# Fitting a nanobody to the helices and strands of a bacterial monooxygenase

An aspartate on one strand of the target, a bacterial antibiotic biosynthesis monooxygenase, was the site's most distinctive residue, pairing with two arginines of the starting nanobody. All structures and effects described here came from computation, and none was measured experimentally.

Target: MSEARVSNNKTEFAVIYQWLIKPGKETQFRKAWEGLTLLQMNNRGSRGSRLHKSEQGTWIAYAQWVDKKSWEASCEQKPEDEMWSQLMLDAVEDTWPPTFLAPIADHLMPEQLASQGLTGPHVKH

Starting nanobody: QVQLVESGGGLVQAEGSLRLSCLVSGDYFRFSILGWYRQAPGKQREFVARINSWGITSYADSVRGRFTISKDNSKKTLYLQMGSLQPEDTAVYYCRLLSRSRYWGQGTQVTVSS

Folding the sequences together gives this model.
């Protein structure tokens, strides 16, 4: 029995967020979310995030982090941009509890590689 | 999973002050948006104030400048400092952890007399 594959990349923690956005505030939320996400990637150990609109009309982000401690520290520090944080807060009607995840296998295809037909083990040298 | 217990309501004269407290049990206090809502007789429940994990706040226009939301992560307690109270602020006040599960306490009555 082989060991379960644990990602050797730098992502040990992921979070799923879900929001209900106030009508008419969707663009405001998206811009604020993007601004904060890019700062978190640069400064706080975020490994990126993808924002989705569900068929039920809620918005869902899958966010990757180096580890849970980095995520907790980011939540407890002052925001990297108080204006973006305020705009995001103002746009939210409701939320769901976050779902905390430990990655245990990863076969996602990067978008550039997927659009070119390339995958992780198929990448040419 | 989450229980919320409001306290600090009561009868107060116009222009007076009250401080409401909400003890939150369970996970997510530190990482959630927390808020206060109120419902006056014959009206729908309405937003009053909210605070996010970073301490950034937002207020309804009707209370801005008079009410202050805050929290103490170590005590898992959410606060609403209400100043310059008017009879229109009379309502049952509810704290909430923003969640589609709609966790609410029983509320605390605030009555502002002339």
């Amino acid at each position: 029995m082989s060991e379960a594959r644990v990602s050797n990349n730098k992502t040990e923690f992921a979070v799923i967020y879900q929001w209900l956005i106030k009508p008419g505030k969707e663009t405001q939320f998206r811009k604020a979310w993007e601004g904060l996400t890019l700062l978190q990637m640069n400064n706080r150990g975020s490994r990126g995030s993808r924002l989705h609109k569900s068929e039920q009309g809620t918005w869902i982000a899958y966010a990757q982090w180096v580890d849970k401690k980095s995520w907790e520290a980011s939540c407890e520090q002052k925001p990297e941009d108080e204006m973006w944080s305020q705009l995001m807060l103002d746009a939210v009607e409701d939320t769901w509890p976050p779902t905390f995840l430990a990655p245990i296998a990863d076969h996602l295809m990067p978008e550039q590689l997927a659009s070119q037909g390339l995958t992780g083990p198929h990448v040419k040298h | 999973q989450v229980q919320l217990v409001e306290s600090g309501g009561g009868l107060v004269q116009a222009e007076g002050s009250l401080r409401l407290s909400c003890l939150v049990s369970g996970d997510y206090f530190r990482f959630s948006i927390l808020g206060w809502y109120r419902q006056a007789p014959g009206k729908q429940r309405e937003f009053v104030a909210r605070i996010n994990s970073w301490g950034i706040t937002s207020y309804a226009d009707s209370v801005r400048g008079r009410f202050t939301i805050s929290k103490d992560n170590s005590k898992k307690t959410l606060y609403l400092q209400m100043g310059s109270l008017q009879p229109e602020d009379t309502a049952v006040y509810y704290c909430r952890l923003l969640s589609r599960s709609r966790y609410w306490g029983q509320g605390t009555q605030v009555t502002v007399s002339s």

Numbering runs sequentially along each chain, not by an antibody scheme. The binder's CDR3 met that aspartate, target D94, while CDR1 and CDR2 lay mostly against helices. The starting design served as the first lead.

## 1. Positions 30, 33 and 100

This variant changed R to Y at positions 30 and 100, and I to E at position 33. The arginines had formed salt bridges with target E76 and D94, and the isoleucine had touched target L89. The complex was predicted to form less readily. No reliable pose emerged, perhaps because tyrosine could replace neither charge pair.

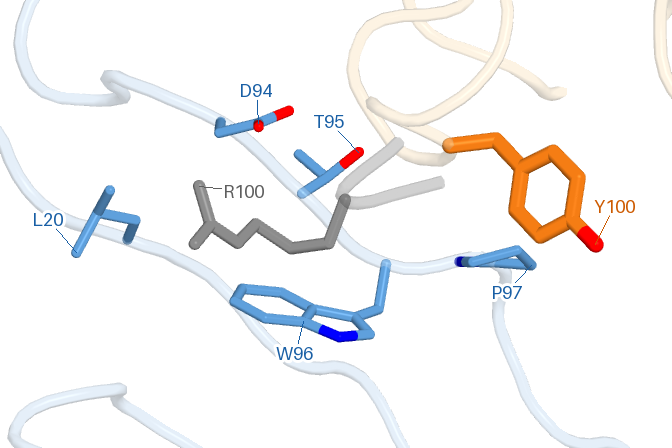
R to Y at position 100, overlaid on the lead's pose near target D94 and W96, with the old side chain gray, the new orange and the target blue. Dashes in these pictures mark polar contacts in a single prediction; the text follows the consensus of the predictions, so the two can differ.

## 2. Positions 33, 53 and 57

Next came I to L at position 33, S to Y at position 53 and T to S at position 57. The originals had respectively touched target L89, grazed C75 and made a backbone hydrogen bond to Q86. Relative to the current lead, predicted binding deteriorated. Without a dependable pose, the cause remained unclear.

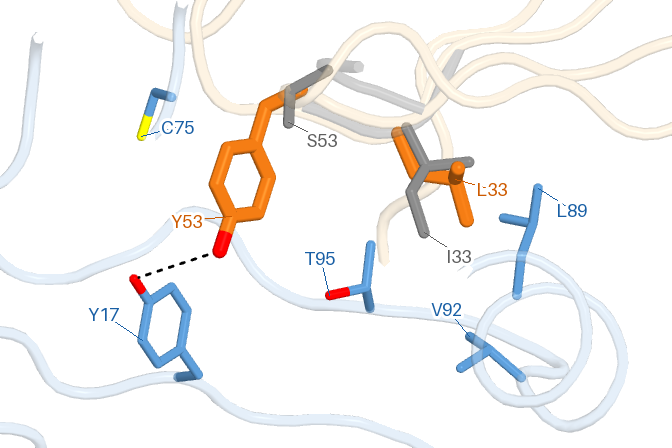
I to L at position 33 and S to Y at position 53, near target C75 and L89.

## 3. Positions 30, 52 and 57

The mutations were R to T at position 30, N to V at position 52 and T to N at position 57, sites of polar contacts with target E76, S85 and Q86. The variant showed reduced binding in the prediction. Its placement was uncertain, but losing a charge and a hydrogen-bonding amide plausibly contributed.

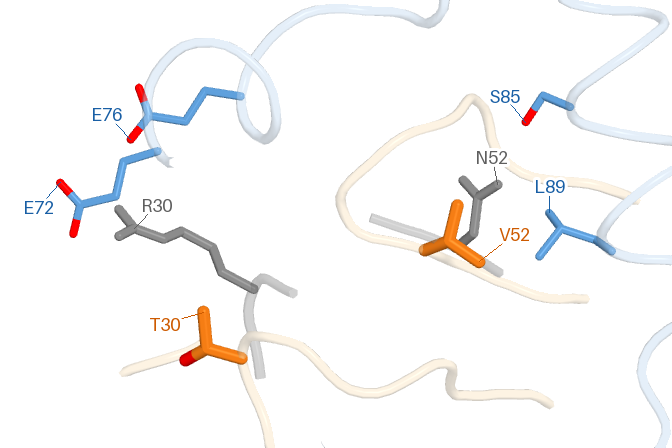
N to V at position 52 and R to T at position 30, near target S85 and E76.

## 4. Positions 54, 98 and 100

This variant carried W to F at position 54, L to R at position 98 and R to V at position 100. The tryptophan had nestled among target L36, C75, P79 and S85, hydrogen bonding to the backbone of S74 and Q77; the CDR3 pair had held target D94 and T95. The complex was expected to form far less readily. No clear pose resulted, and phenylalanine's lack of a ring NH was one possible cause.

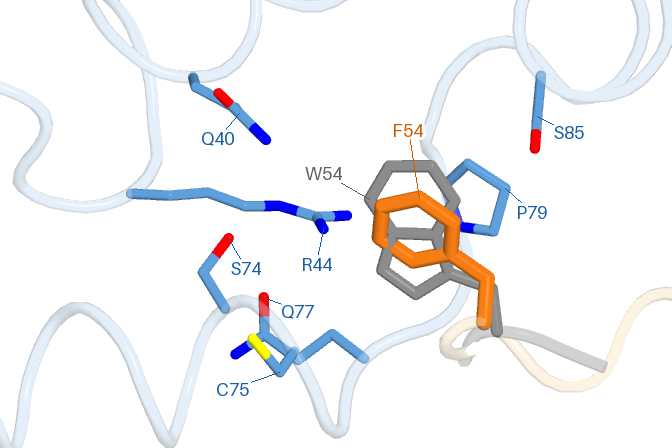
W to F at position 54, near target S74, C75 and Q77.

## 5. Positions 53, 54 and 98

Here S to L at position 53 and W to L at position 54, both beside target C75, accompanied L to K at position 98, whose backbone had bonded to target T95. Computed binding deteriorated sharply. The binder could not be placed reliably; leucine may have been too small for the tryptophan's niche.

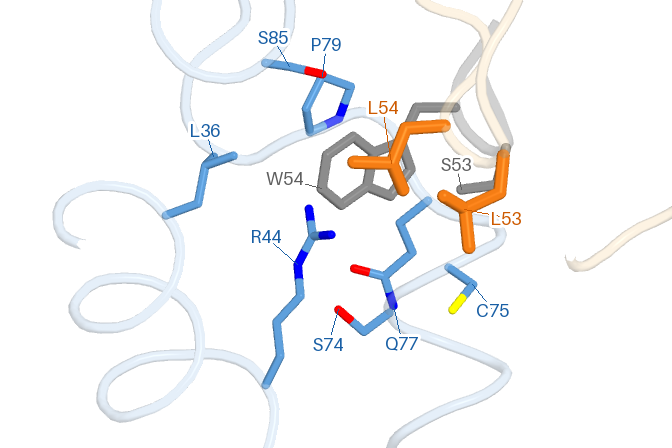
W to L at position 54 and S to L at position 53, overlaid on the lead's pose near target C75 and P79.

## 6. Positions 31, 52 and 57

The changes were F to Y at position 31, N to H at position 52 and T to D at position 57. The phenylalanine had rested on target W71, E72 and C75, and the others had bonded to target S85 and Q86. The variant showed weaker predicted binding. Its pose was unresolved, leaving no contacts to explain why.

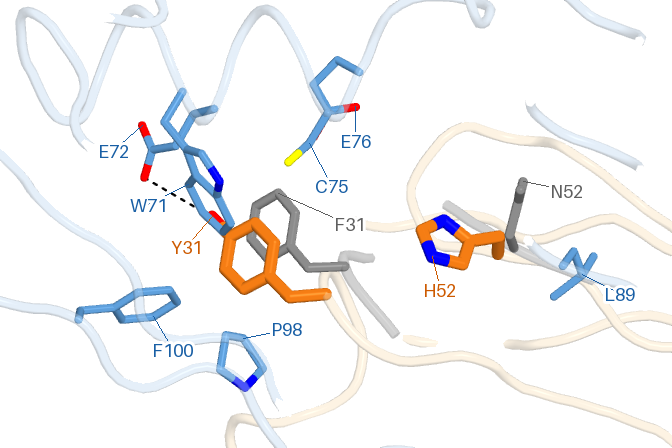
F to Y at position 31 and N to H at position 52, near target W71, C75 and L89.

## 7. Positions 33, 54 and 58

This variant combined I to L at position 33, W to I at position 54 and S to F at position 58. The tryptophan had occupied the niche by target C75, while the others had touched target L89, the serine also bonding to D90. The modelled complex formed less readily. No trustworthy pose appeared, possibly reflecting lost tryptophan packing and side-chain hydrogen bonds.

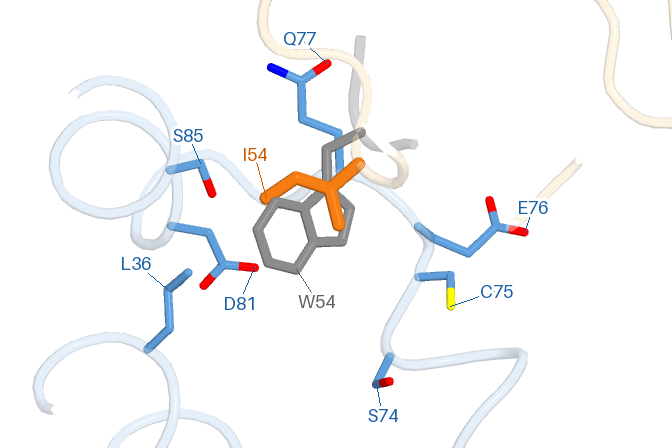
W to I at position 54, near target L36, C75 and S85.

## 8. Positions 28, 98 and 99

Y to T at position 28 came with L to F at position 98 and S to K at position 99. The tyrosine had leaned on target P97 and F100, and the others had made backbone bonds to target T95 and D94. Predicted binding fell steeply. The geometry was uncertain, though removing the CDR1 ring may have cost nonpolar contact.

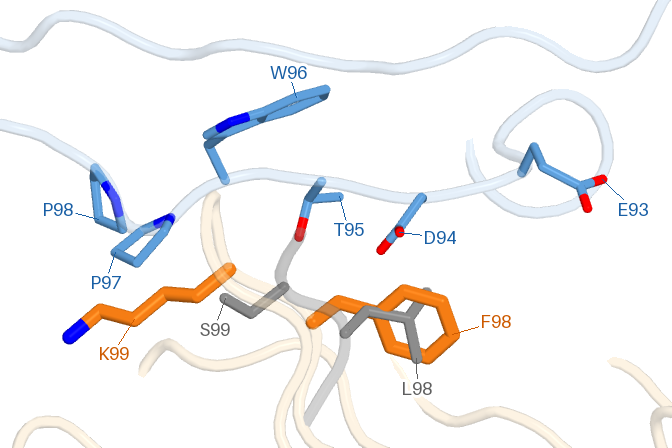
L to F at position 98 and S to K at position 99, overlaid on the lead's pose near target D94 and T95.

## 9. Positions 28, 96 and 98

The mutations were Y to F at position 28, R to Y at position 96 and L to E at position 98. Binder R96 had paired with target D94, and the others had met target P97, F100 and T95. The variant showed greatly reduced computed binding. It had no convincing pose; removing a positive charge and adding an acid near target D94 was probably unfavorable.

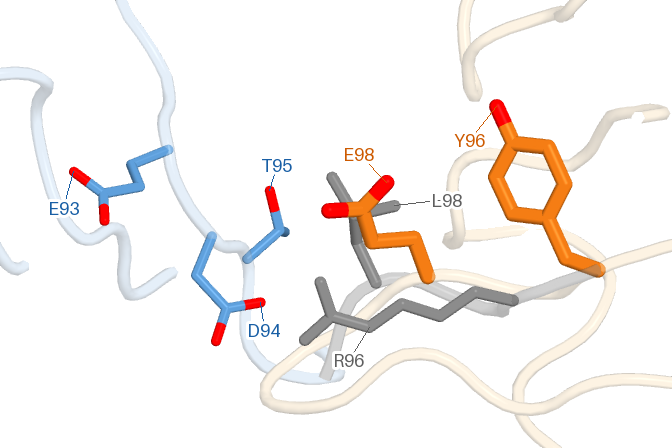
L to E at position 98 and R to Y at position 96, near target E93 and D94.

## 10. Positions 28, 96 and 98 again

The same residues, facing the target from D94 to F100, changed differently: Y to Q at position 28, R to E at position 96 and L to Y at position 98. The complex was predicted to form much less readily. No pose was secure, but replacing target D94's partner with a like charge suggested repulsion.

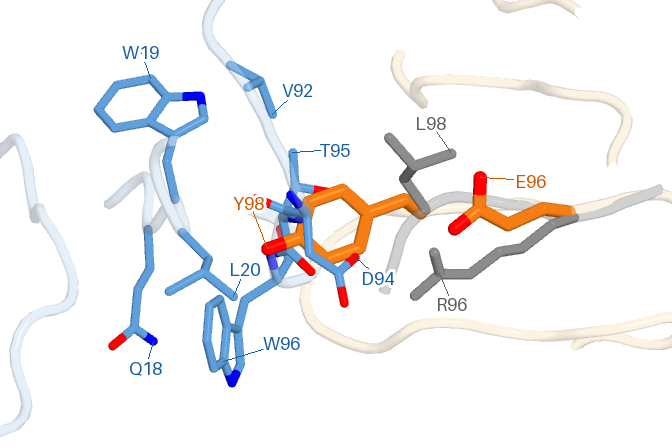
L to Y at position 98 and R to E at position 96, overlaid on the lead's pose near target D94 and T95.

## 11. Positions 30, 100 and 102

R to Y at positions 30 and 100 again replaced the partners of target E76 and D94, now alongside R to S at position 102, which had no lasting contact. Modelled binding deteriorated against the current lead. Placement remained doubtful, and the lost salt bridges were again likely contributors.

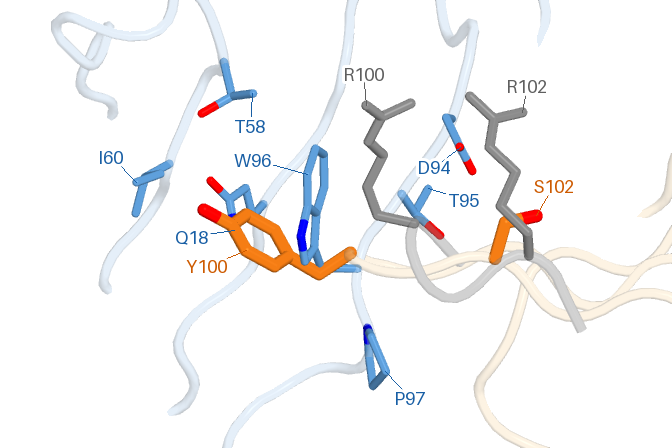
R to Y at position 100 and R to S at position 102, overlaid on the lead's pose near target D94 and W96.

## 12. Positions 53 and 55

In CDR2, S to W at position 53 joined G to D at position 55. The serine had only brushed target C75, and the glycine had no consistent partner. The variant showed improved predicted binding and became the current lead, carrying both mutations forward.

Binder W53 now pressed against target C75, while binder D55 found no partner. Binder W54 gained target K78, and binder I56 lost target P79. The larger ring probably filled spare room, although neither mutation was tested alone.

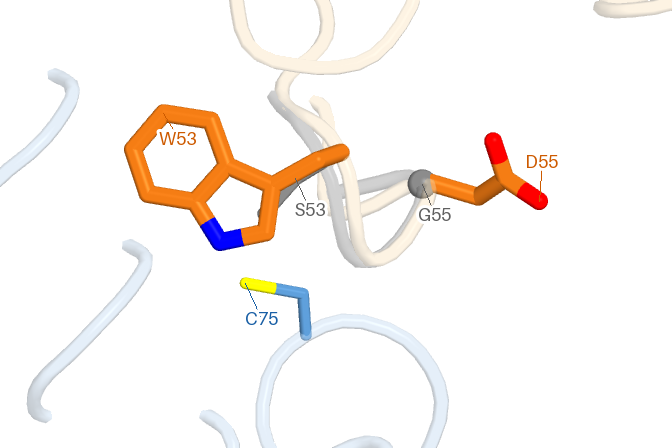
S to W at position 53 and G to D at position 55, with target C75.

## 13. Positions 31 and 56

This variant made F to W at position 31, against target W71 and C75, and I to Y at position 56, against target K78, E82, S85 and Q86. The complex was expected to form less readily. The tryptophan added target E72 and the tyrosine bonded to target P79's backbone, but binder R50 lost a hydrogen bond to target L89's backbone. The bulkier rings may have disturbed the fit.

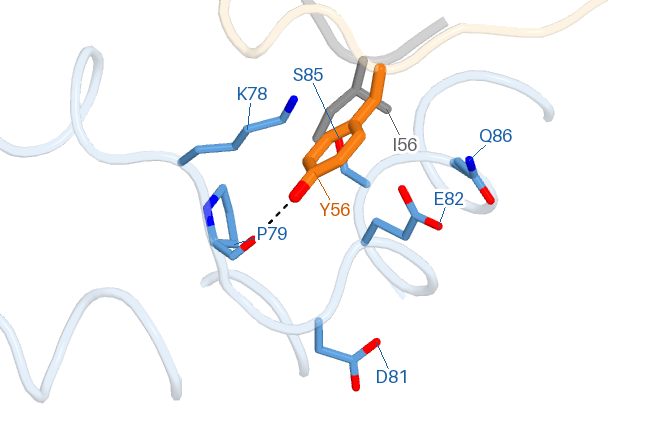
I to Y at position 56, near target K78, P79 and E82.

## 14. Positions 56, 58 and 99

Next were I to N at position 56, S to Y at position 58 and S to R at position 99. The CDR2 pair had lined the target between K78 and D90, and binder S99 had met target D94 and P97. Predicted binding deteriorated greatly. No firm pose emerged; trading nonpolar packing for a polar amide was one possible cost.

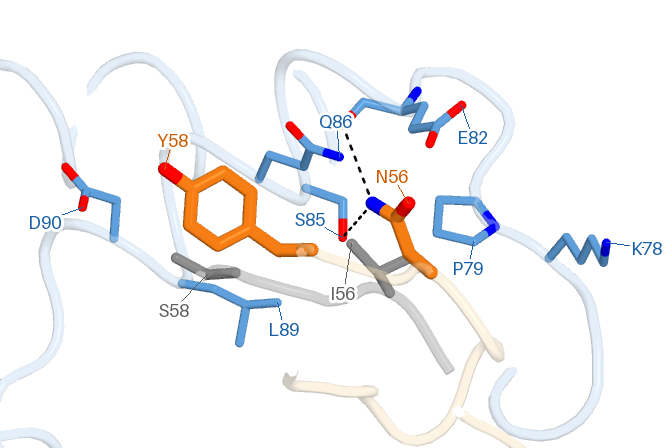
I to N at position 56 and S to Y at position 58, near target S85, L89 and D90.

## 15. Positions 31, 58 and 98

F to Y at position 31 accompanied S to I at position 58 and L to F at position 98. The old residues had contacted target W71 and C75, L89 and D90, and T95, respectively. The variant showed greatly improved computed binding and became the current lead with all three mutations.

Binder Y31 kept the same partners. Binder I58 exchanged its hydrogen bond for packing across target Q86, L89 and D90, while binder F98 covered target D94 and T95 and retained its backbone bond. Broader packing probably helped, but both aromatic mutations had appeared in poorer variants, so context seemed important.

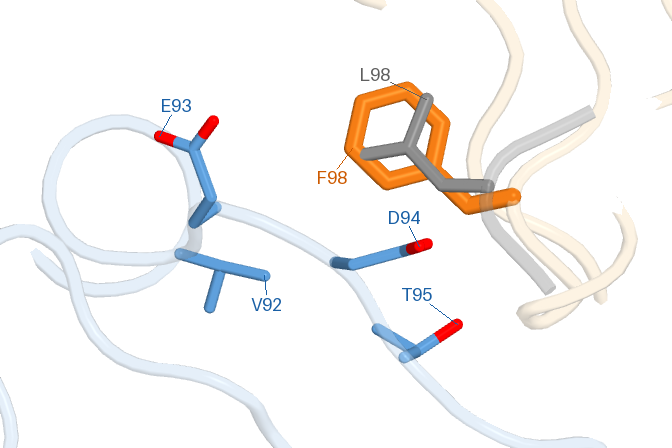
L to F at position 98, near target D94 and T95.

## 16. Positions 56 and 98

This variant paired I to Y at position 56, which had touched the target between K78 and Q86, with F to I at position 98, over target D94 and T95. The modelled complex formed far less readily. The tyrosine bonded to target P79's backbone but left Q86, and the isoleucine lost packing against target T95. Binder W54 also traded target S85 for Q40. Both loops may have fitted less snugly.

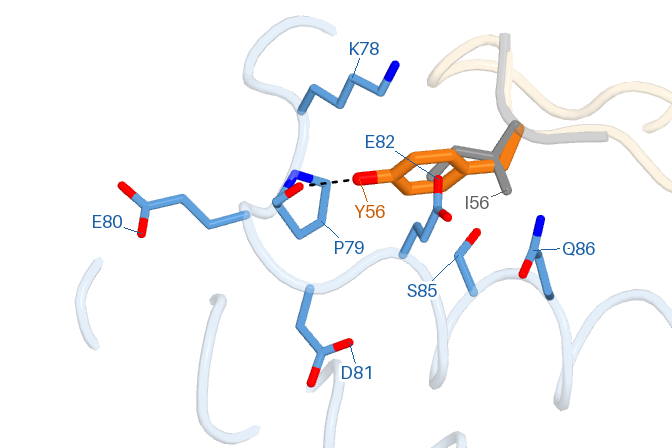
I to Y at position 56, near target P79, S85 and Q86.

## 17. Positions 33, 56 and 58

Three isoleucines changed: I to E at position 33, I to Y at position 56 and I to S at position 58, restoring that serine. Together they had covered target residues from K78 to D90, including L89. Predicted binding improved, making this the current lead.

The pose shifted. Binder E33 hydrogen bonded to target T95, and binder S58 to target D90. Binder Y56 settled among target L36, P79, S85, M88 and L89 and bonded to E80. Binder W53 gained target Y17 and W71, although binder N52 lost its bond to target S85 and binder W54 left target L36. The new seating may explain why the glutamate and tyrosine, previously seen only in poorer variants, were accommodated here.

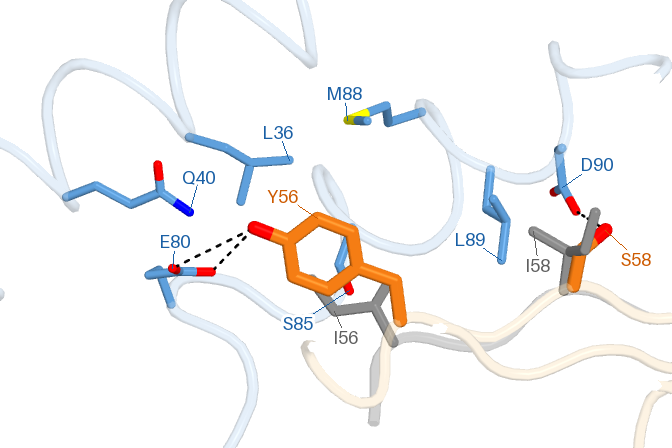
I to Y at position 56 and I to S at position 58, with the old binder overlaid on the new pose near target E80, M88 and D90.

## What the target favored

Variant 17 was the best overall, predicted to bind far better than the start. Its retained mutations gave the binder Y31, E33, W53, D55, Y56 and F98.

Final nanobody: QVQLVESGGGLVQAEGSLRLSCLVSGDYFRYSELGWYRQAPGKQREFVARINWWDYTSYADSVRGRFTISKDNSKKTLYLQMGSLQPEDTAVYYCRLFSRSRYWGQGTQVTVSS

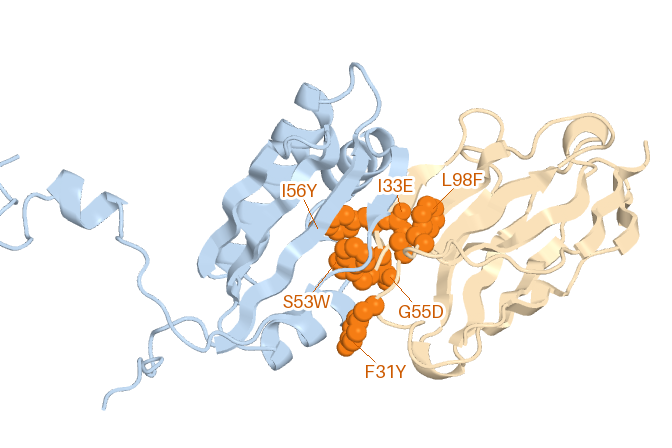
The final complex, with the target pale blue, the binder pale orange and side chains differing from the start as orange spheres.

The predictions favored an aromatic center: binder Y31 and W53 against target W71 and C75, binder W54 beside them, and, in the shifted pose, binder Y56 against target M88 and L89. Phenylalanine at binder position 98 accompanied a large gain, though it was not among the final contacts.

Around that center they favored polar partners, with binder R30, framework R64 and R96 pairing with target E76, D90 and D94, and binder E33, R50 and S58 supplying hydrogen bonds. They disfavored every variant that replaced binder Y28, R30, N52, W54, T57, R96, S99 or R100. Since mutations always came in groups, these were warnings about combinations, but the predictions consistently argued against shrinking binder W54 or removing the arginines that faced the target's acids.